# Editing a nanobody against ribosome-binding factor A

The starting design is a nanobody whose CDR1 and CDR3 loops sit against a mostly helical surface of ribosome-binding factor A from Actinomycetota.

Target sequence: MGVDRFPRMRRVNAIVWEVLAAEVHGLSDPRLSGVTITGVETSPDLRRAVVFFSSADMGRLEETGEGLASAAGRLQALLASQVRLKYTPRLEFRPDRGVIAGMKIEDLLMGAPTPGPGGGE

Starting nanobody: QVQLVESGGGSVQPGESLRLSCQASGRSIKFYAMAWYRQAPGKQRELVARINTDGSAEYGDSAWGRFTISRDNTRNTVYLQMTSLNVEDTAVYYCNGILTYGGEPVPGLEYWGRGTQVTVSS

Predicted structure:
Amino acid sequence: MGVDRFPRMRRVNAIVWEVLAAEVHGLSDPRLSGVTITGVETSPDLRRAVVFFSSADMGRLEETGEGLASAAGRLQALLASQVRLKYTPRLEFRPDRGVIAGMKIEDLLMGAPTPGPGGGE
Amino acid sequence: QVQLVESGGGSVQPGESLRLSCQASGRSIKFYAMAWYRQAPGKQRELVARINTDGSAEYGDSAWGRFTISRDNTRNTVYLQMTSLNVEDTAVYYCNGILTYGGEPVPGLEYWGRGTQVTVSS
């Protein structure tokens, strides 16, 4: 209830995530087909954001990462135009190892993936 | 920023139906839990219906069985189909959206429309 000091970074991560998750589907790069942005961890100084992603096709993770890296400047520009932050963070893309590992384990034991938790700390 | 504009309100007789629409702009509602609230004069605002990002719906006690909430993410629109209206349904109806991230609504990222009047009178 009341003001919580840590909800600011959760809100920042959610805002950055929303823009990236929406905009990645507007990019025409075929390496990004089927990509999911699963979370964002933005540094408190707003200069850097780690953006986690997954794909249902694990054989394409490296390809998808290369596509995201190629689009990073465009995605950063789209972020800057849509959100009001003191700095627009530099984007680094990493595979979401927790989601990928969870899907493999769940497929063996239960047959359904369990999404990982969202970003933010 | 999400901007929400309601339409479809008006005056009807008891027993009639209305369909409210809420047009969102600025952002896709794909990641938002959307809801309709209402407020009659002198009363507290109350939940009418909520529809989550997965399409599941929840209804307030006064709406259950008579109203249906739905969403069309491609048109960026949320609907409230109201049937069997009675005079107690007279209120301003408000559209509401809250961003969902990591499976949970995010406090502070909630948006409201200005409302549309529904009047039921004989």
């Amino acid at each position: 209830m009341g003001v919580d000091r840590f909800p600011r970074m959760r809100r920042v991560n959610a805002i950055v995530w929303e823009v990236l998750a929406a905009e990645v589907h507007g990019l025409s790069d075929p390496r990004l087909s089927g990509v999911t942005i699963t979370g964002v961890e933005t540094s408190p100084d707003l200069r850097r954001a780690v953006v986690f992603f997954s794909s249902a096709d694990m054989g394409r993770l490296e390809e998808t990462g290369e596509g995201l890296a190629s689009a990073a400047g465009r995605l950063q520009a789209l972020l800057a135009s849509q959100v009001r932050l003191k700095y627009t963070p530099r984007l680094e893309f990493r595979p979401d190892r927790g989601v990928i590992a969870g899907m493999k384990i769940e497929d063996l034991l239960m047959g359904a993936p369990t999404p990982g938790p969202g970003g933010g700390e | 920023q999400v901007q929400l504009v309601e339409s479809g309100g008006g005056s009807v007789q008891p027993g009639e139906s209305l369909r409210l629409s809420c047009q969102a702009s600025g952002r896709s509602i794909k990641f938002y839990a959307m809801a309709w609230y209402r407020q009659a004069p002198g009363k507290q605002r109350e939940l009418v219906a909520r529809i989550n990002t997965d399409g599941s719906a929840e209804y307030g006690d006064s709406a259950w069985g008579r109203f249906t909430i739905s969403r069309d993410n491609t048109r960026n629109t949320v609907y409230l189909q109201m049937t069997s209206l009675n005079v107690e349904d007279t209120a301003v109806y408000y559209c509401n959206g809250i961003l969902t991230y990591g499976g949970e609504p995010v406090p502070g990222l909630e948006y409201w429309g200005r409302g549309t009047q529904v009047t039921v009178s004989s």

All structures and binding outcomes here are computed, not measured. Numbering runs sequentially along each chain and follows no antibody scheme.

In the binder's CDR1, Arg27 forms a salt bridge with target Glu18 and hydrogen-bonds to target Gln82. Binder Tyr32 hydrogen-bonds to the same glutamate, while binder Phe31 rests against target Trp17, Ala21 and Ala22.

In CDR3, Leu99 lies against target Ala14 and Glu18. Binder Tyr101 meets target Asn13, Ala14 and Trp17 and hydrogen-bonds to the backbone of target Val40. Further along the loop, Val106 contacts target Arg11 and Ala14, and Leu109 contacts target Ile15.

Each variant is made from, and compared with, the working design, meaning the best one so far.

## E104K

If E104K were the only difference from the working design, would binding remain the same?

Prediction: Yes, it would stay about the same. Glu104 in CDR3 only grazes target Arg10, and lysine finds no lasting partner, although binder Tyr101 gains contact with target Gly39. Tolerance of the reversed charge suggests that attraction to that arginine matters little. The edit is not kept.

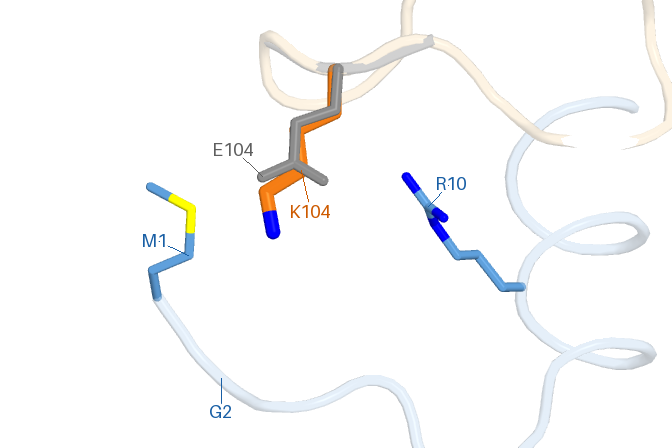
E104K near target Met1, Gly2 and Arg10, with the old side chain gray, the new one orange and target residues blue. In every panel, a dashed line is a polar contact in that particular model; a bond that most other predictions lack is treated as absent in the text.

## E104W

Does E104W give this binder better affinity than the working design has?

Prediction: No, much poorer affinity. With tryptophan replacing the glutamate beside target Arg10, the nanobody has no reliable modelled placement. Losing so faint a contact hardly explains this; the bulky ring may be difficult for the loop to accommodate. Binder Glu104 stays.

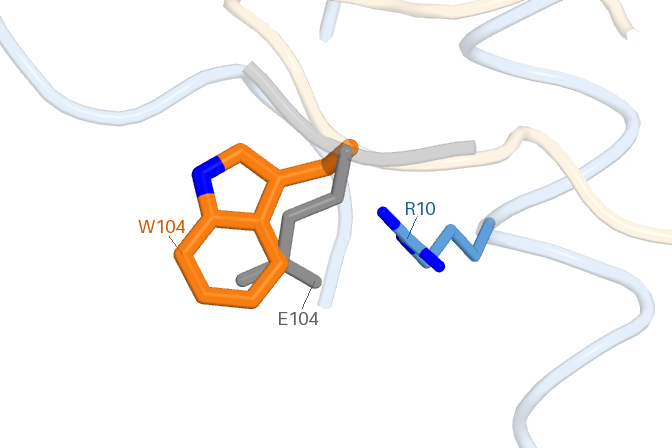
E104W laid onto the working design's pose, beside target Arg10.

## T100S

Would you expect T100S to help this binder engage the target?

Prediction: Yes, it should help. Serine keeps the hydroxyl of this CDR3 threonine and drops its methyl group. Both residues merely brush target Trp17, so the contacts do not explain the gain. T100S enters the working design.

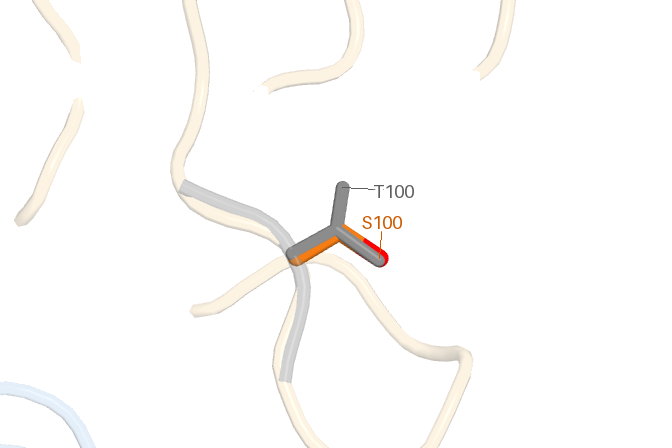
T100S, with no target residue close enough to be drawn.

## F31V, L99K and Y101L

In which direction do F31V, L99K and Y101L together shift affinity?

Prediction: Downward; affinity likely drops sharply, and no dependable pose emerges. The edits remove both aromatic rings that lie against target Trp17, eliminate the tyrosine hydroxyl, and put a charge where leucine meets target Ala14. Any of these could hurt, and this variant cannot separate them. None is kept.

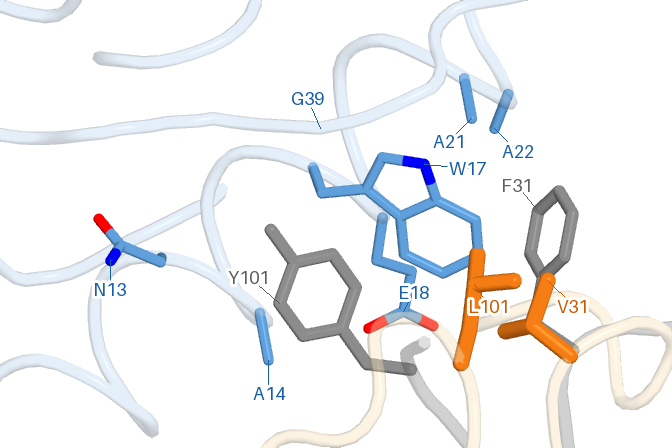
Y101L and F31V laid onto the working design's pose, near target Asn13, Ala14, Trp17, Ala21 and Ala22.

## K30I, A57T and G102R

If we introduce K30I, A57T and G102R, does binding go down?

Prediction: No, it goes up. Binder positions 30 in CDR1 and 57 in CDR2 have no persistent target contact before or after. In CDR3, Arg102 lightly reaches target Thr38, Gly39 and Glu41, where glycine has no steady partner. Its positive charge may suit the glutamate, but no single edit can take the credit. Binder Tyr101 loses its contact with target Asn13. All three edits carry forward.

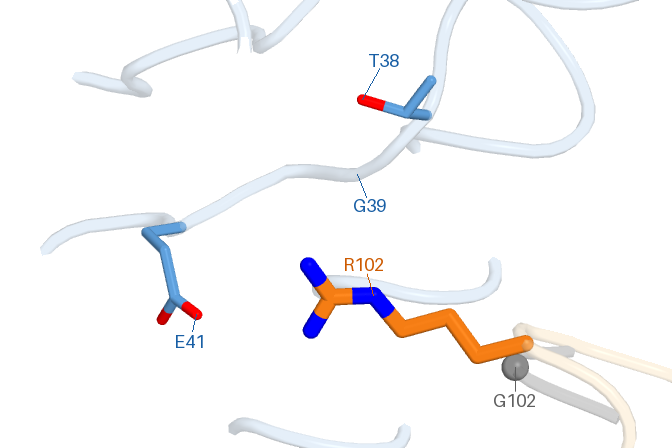
G102R beside target Thr38, Gly39 and Glu41.

## E104G

True or false: is the E104G variant expected to bind less tightly than the working design?

Prediction: False; binding is roughly equal, though the pose shifts. Neither glutamate nor glycine holds a steady target contact here, which suggests that this side chain is dispensable. The working design is unchanged.

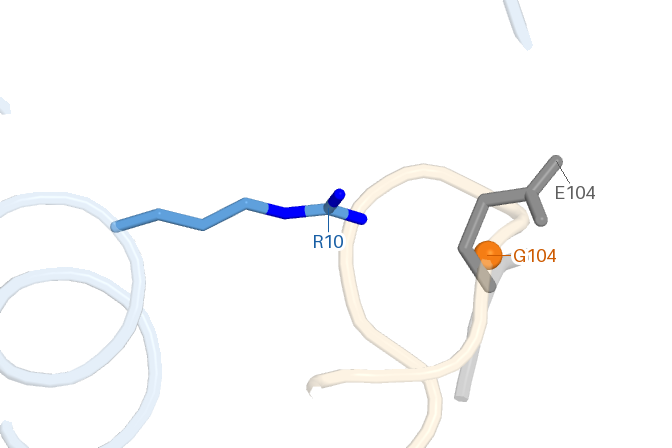
E104G near target Arg10.

## Y101G

If Y101G were the only change, would binding remain the same?

Prediction: No, it would decrease greatly. Binder Tyr101 fits against target Ala14, Trp17 and Gly39 and hydrogen-bonds to the backbone of target Val40, spanning a helix and a strand. Glycine has no side chain to bridge them and may also loosen the loop. No convincing complex forms in the prediction, and tyrosine stays.

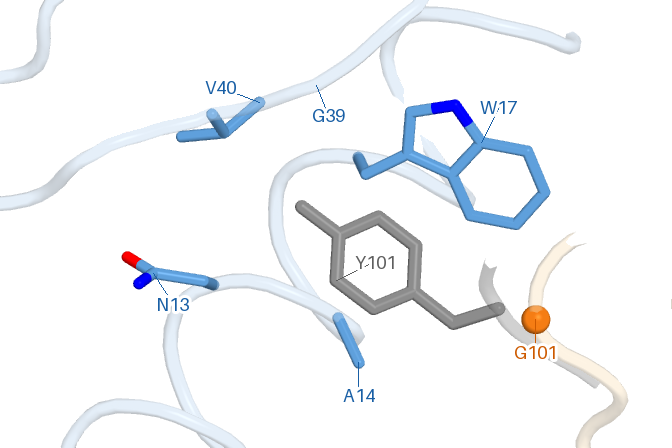
Y101G laid onto the working design's pose, among target Asn13, Ala14, Trp17, Gly39 and Val40.

## L109Q

Does L109Q give better affinity than the working design has?

Prediction: No, about equal affinity. Glutamine rests against target Ile15 just as leucine does. This late CDR3 position apparently accepts a neutral polar side chain long enough to preserve the contact. The edit is not adopted.

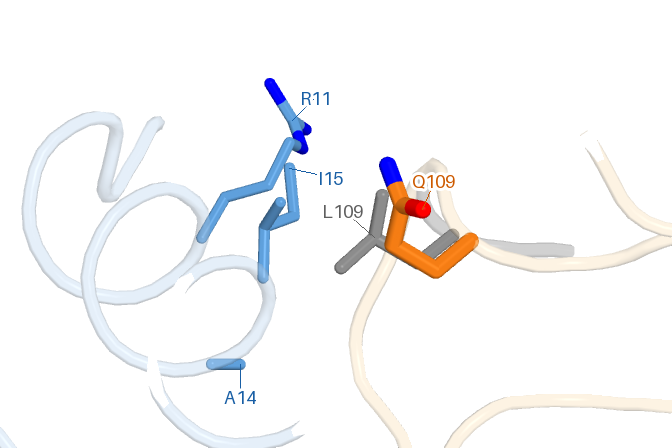
L109Q beside target Arg11, Ala14 and Ile15.

## F31Y

Would you expect F31Y to help the nanobody engage its target?

Prediction: No, engagement seems unaffected. Tyrosine preserves the aromatic ring in CDR1 and covers the same target residues, Trp17, Ala21 and Ala22. Its extra hydroxyl appears to add little on this largely nonpolar patch. Binder Phe31 stays.

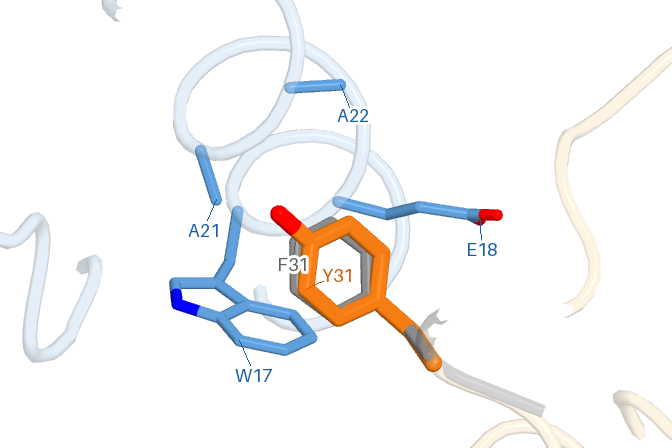
F31Y against target Trp17, Glu18, Ala21 and Ala22.

## V106K

Which way does V106K shift affinity for the target?

Prediction: Downward; affinity likely falls a long way, and the binder cannot be placed with confidence. In the working design, Val106 of CDR3 nestles against target Phe6 and Ala14. A long, charged lysine probably suits these nonpolar partners poorly, and nearby target Arg10 may repel it. Valine is retained.

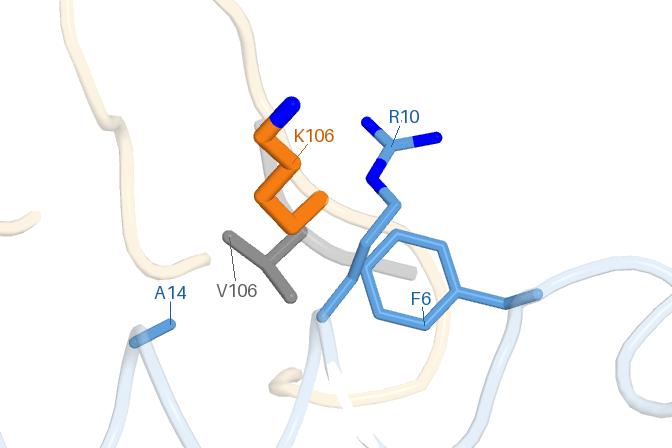
V106K laid onto the working design's pose, near target Phe6, Arg10 and Ala14.

## S100V

So if we introduce S100V, does binding go down?

Prediction: No, it goes up. Valine, like serine, only skims target Trp17, but neighbouring binder Tyr101 regains contact with target Asn13. The benefit may therefore come indirectly, through the way the loop sits. Since serine improves on threonine and valine on serine, size alone offers no rule. S100V joins the working design.

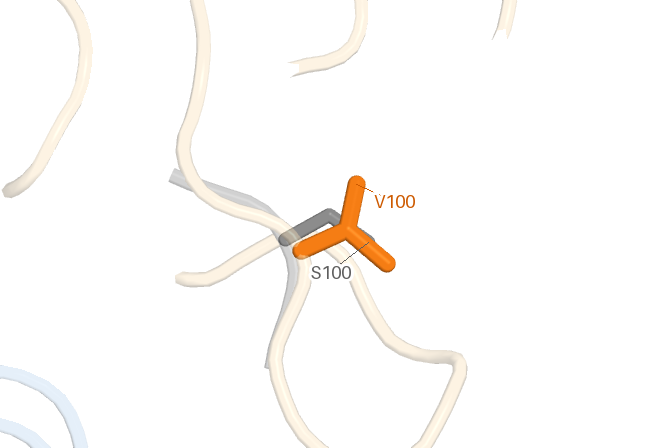
S100V, with no target residue near enough to be drawn.

## F31L

True or false: is the F31L variant predicted to bind less tightly than the working design?

Prediction: True, it binds far less tightly. Leucine still meets target Trp17 and picks up target Glu18, but loses target Ala21 and Ala22. A branched side chain seems unable to cover this helix face as a flat ring does. A new salt bridge from binder Arg102 to target Glu41 does not rescue the variant, which is set aside.

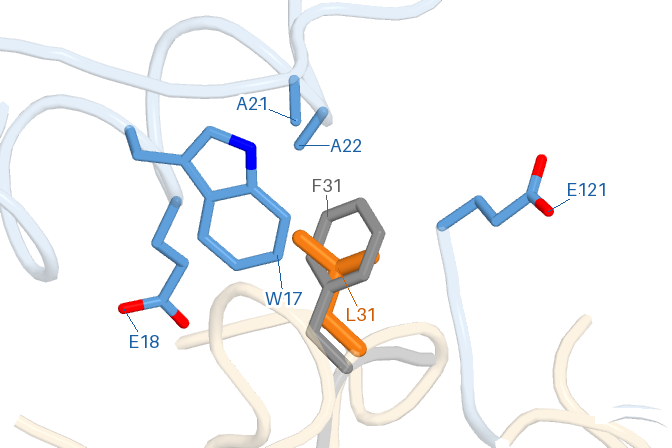
F31L with target Trp17, Glu18, Ala21, Ala22 and Glu121.

## F31S

With F31S as the only difference, would binding remain the same?

Prediction: No, it would decrease. Small, polar serine keeps contact with target Trp17 but also loses target Ala21 and Ala22, again pointing to the value of a ring. The contacts do not explain why serine costs less than leucine. Phenylalanine remains.

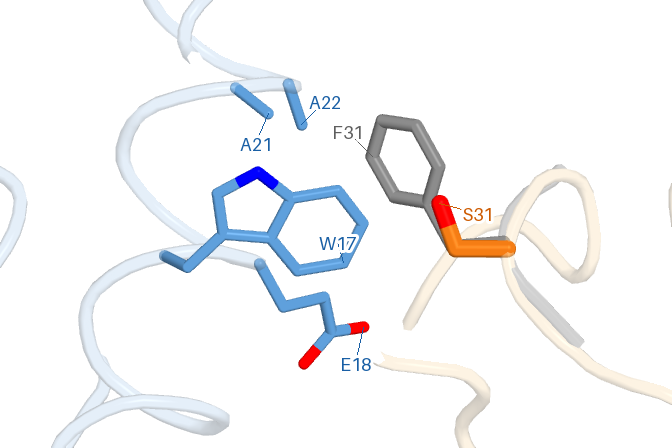
F31S beside target Trp17, Glu18, Ala21 and Ala22.

## L99G

Does L99G improve on the working design's affinity?

Prediction: No, affinity is much poorer. Binder Leu99 lies against target Ala14 and Glu18, a helical turn apart, while glycine makes no sustained contact. Removing the side chain probably leaves a gap and may make CDR3 more flexible. Leucine stays.

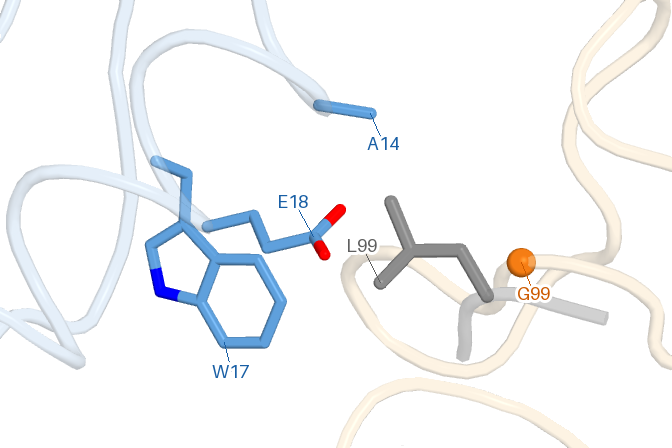
L99G near target Ala14, Trp17 and Glu18.

## Y101I

Should Y101I help this binder engage the target?

Prediction: No, it should severely hinder engagement, and no trustworthy pose is found. Binder Tyr101 contacts target Asn13, Ala14, Trp17 and Gly39. Isoleucine is hydrophobic but shorter, with no ring and no hydroxyl to offer the backbone of target Val40. Nonpolar bulk alone appears insufficient, and the edit is dropped.

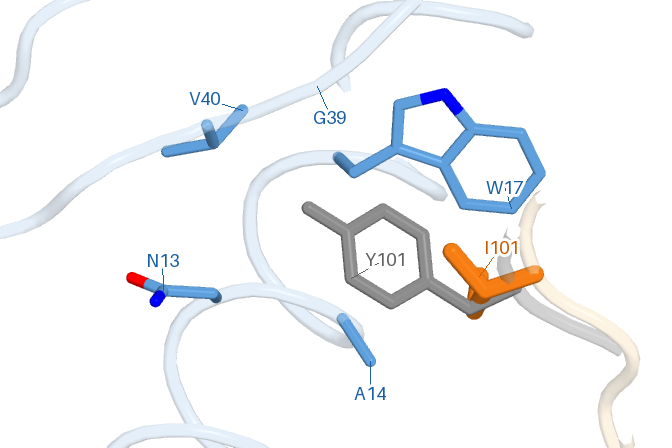
Y101I laid onto the working design's pose, among target Asn13, Ala14, Trp17, Gly39 and Val40.

## Y101R

In which direction does Y101R move affinity?

Prediction: Downward; affinity likely drops steeply, leaving the binder's placement uncertain. Arginine has length and can donate hydrogen bonds, but it is flexible and charged. Taken with glycine and isoleucine, it suggests that this site favors a rigid ring against target Trp17 with a hydroxyl reaching target Val40. Tyrosine is kept.

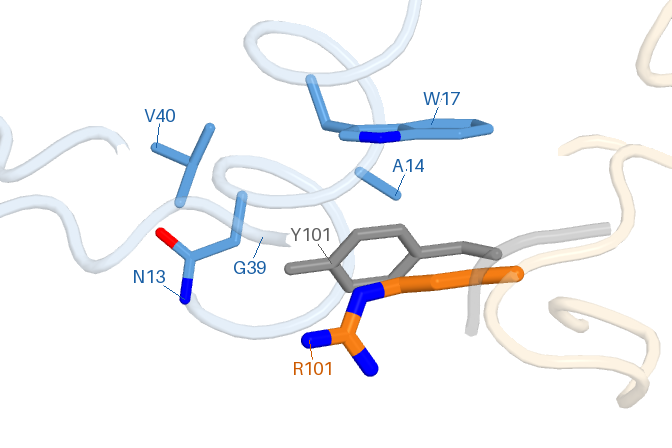
Y101R laid onto the working design's pose, among target Asn13, Ala14, Trp17, Gly39 and Val40.

## R27G

If we introduce R27G, does binding go down?

Prediction: Yes, it drops. Arg27 in CDR1 lies along target Glu18, pairs with its charge and hydrogen-bonds to the backbone of target Gln82. Glycine retains only a glancing contact with the glutamate, and binder Tyr101 loses touch with target Asn13. The missing polar links plausibly account for the decline. Arginine stays.

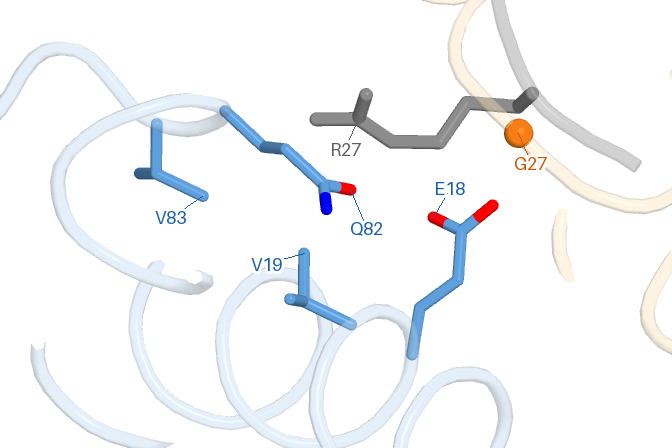
R27G near target Glu18, Val19, Gln82 and Val83.

## F31E, Y32L and L109E

True or false: is the variant with F31E, Y32L and L109E expected to bind less tightly than the working design?

Prediction: True, it binds much less tightly, with no credible pose. F31E puts a charge where the ring covers target Trp17, Ala21 and Ala22. Y32L removes a hydrogen-bond partner of target Glu18, and L109E replaces the leucine against target Arg11 and Ile15 with an acid. Their separate costs are unknown, and none carries forward.

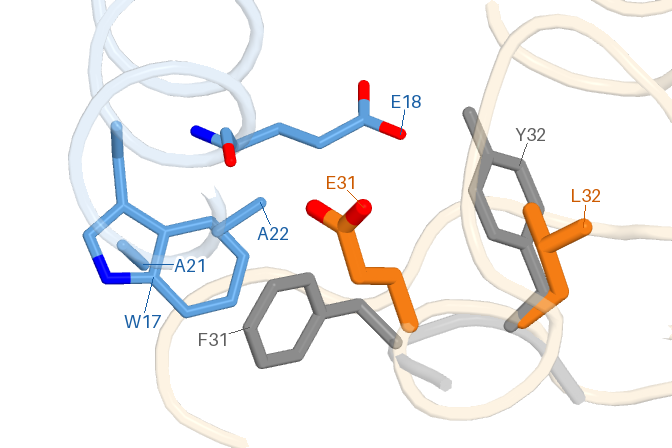
F31E and Y32L laid onto the working design's pose, beside target Trp17, Glu18, Ala21 and Ala22.

## The final design and what the target favors

The best design carries K30I, A57T, G102R and T100V, the last reached by way of serine. It is predicted to bind far better than the starting nanobody, with a confidently modelled interface.

Final nanobody: QVQLVESGGGSVQPGESLRLSCQASGRSIIFYAMAWYRQAPGKQRELVARINTDGSTEYGDSAWGRFTISRDNTRNTVYLQMTSLNVEDTAVYYCNGILVYRGEPVPGLEYWGRGTQVTVSS

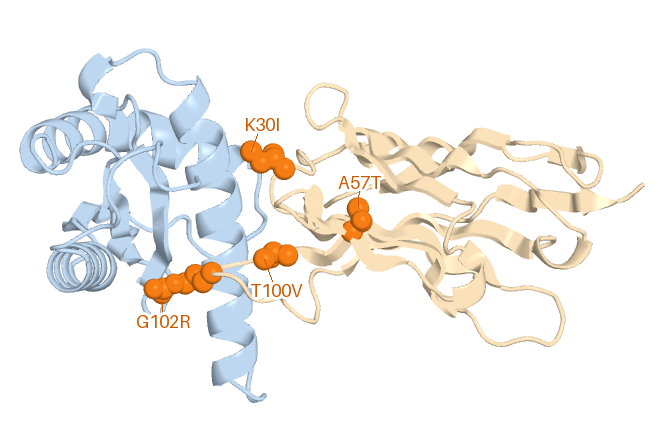
The whole final complex, with the target pale blue, the binder pale orange and side chains that differ from the start as orange spheres.

The predictions favor preserving the contacts along the target helix around Ala14, Trp17 and Glu18. In the binder's CDR3, that means tyrosine at 101 to span helix and strand, leucine at 99, and a compact nonpolar residue such as valine at 106. In CDR1, it means phenylalanine or tyrosine at 31 and arginine at 27 to pair with target Glu18. Binder Tyr32 also hydrogen-bonds to that glutamate, though it is never edited alone.

The predicted gains come from binder positions with little or no direct contact: valine at 100, and Ile30, Thr57 and Arg102 as a group. Binder position 109 tolerates glutamine, and 104 tolerates lysine or glycine. The predictions argue against tryptophan at 104, lysine at 106, glycine at 27 or 99, and giving up the aromatic ring at 31 or 101.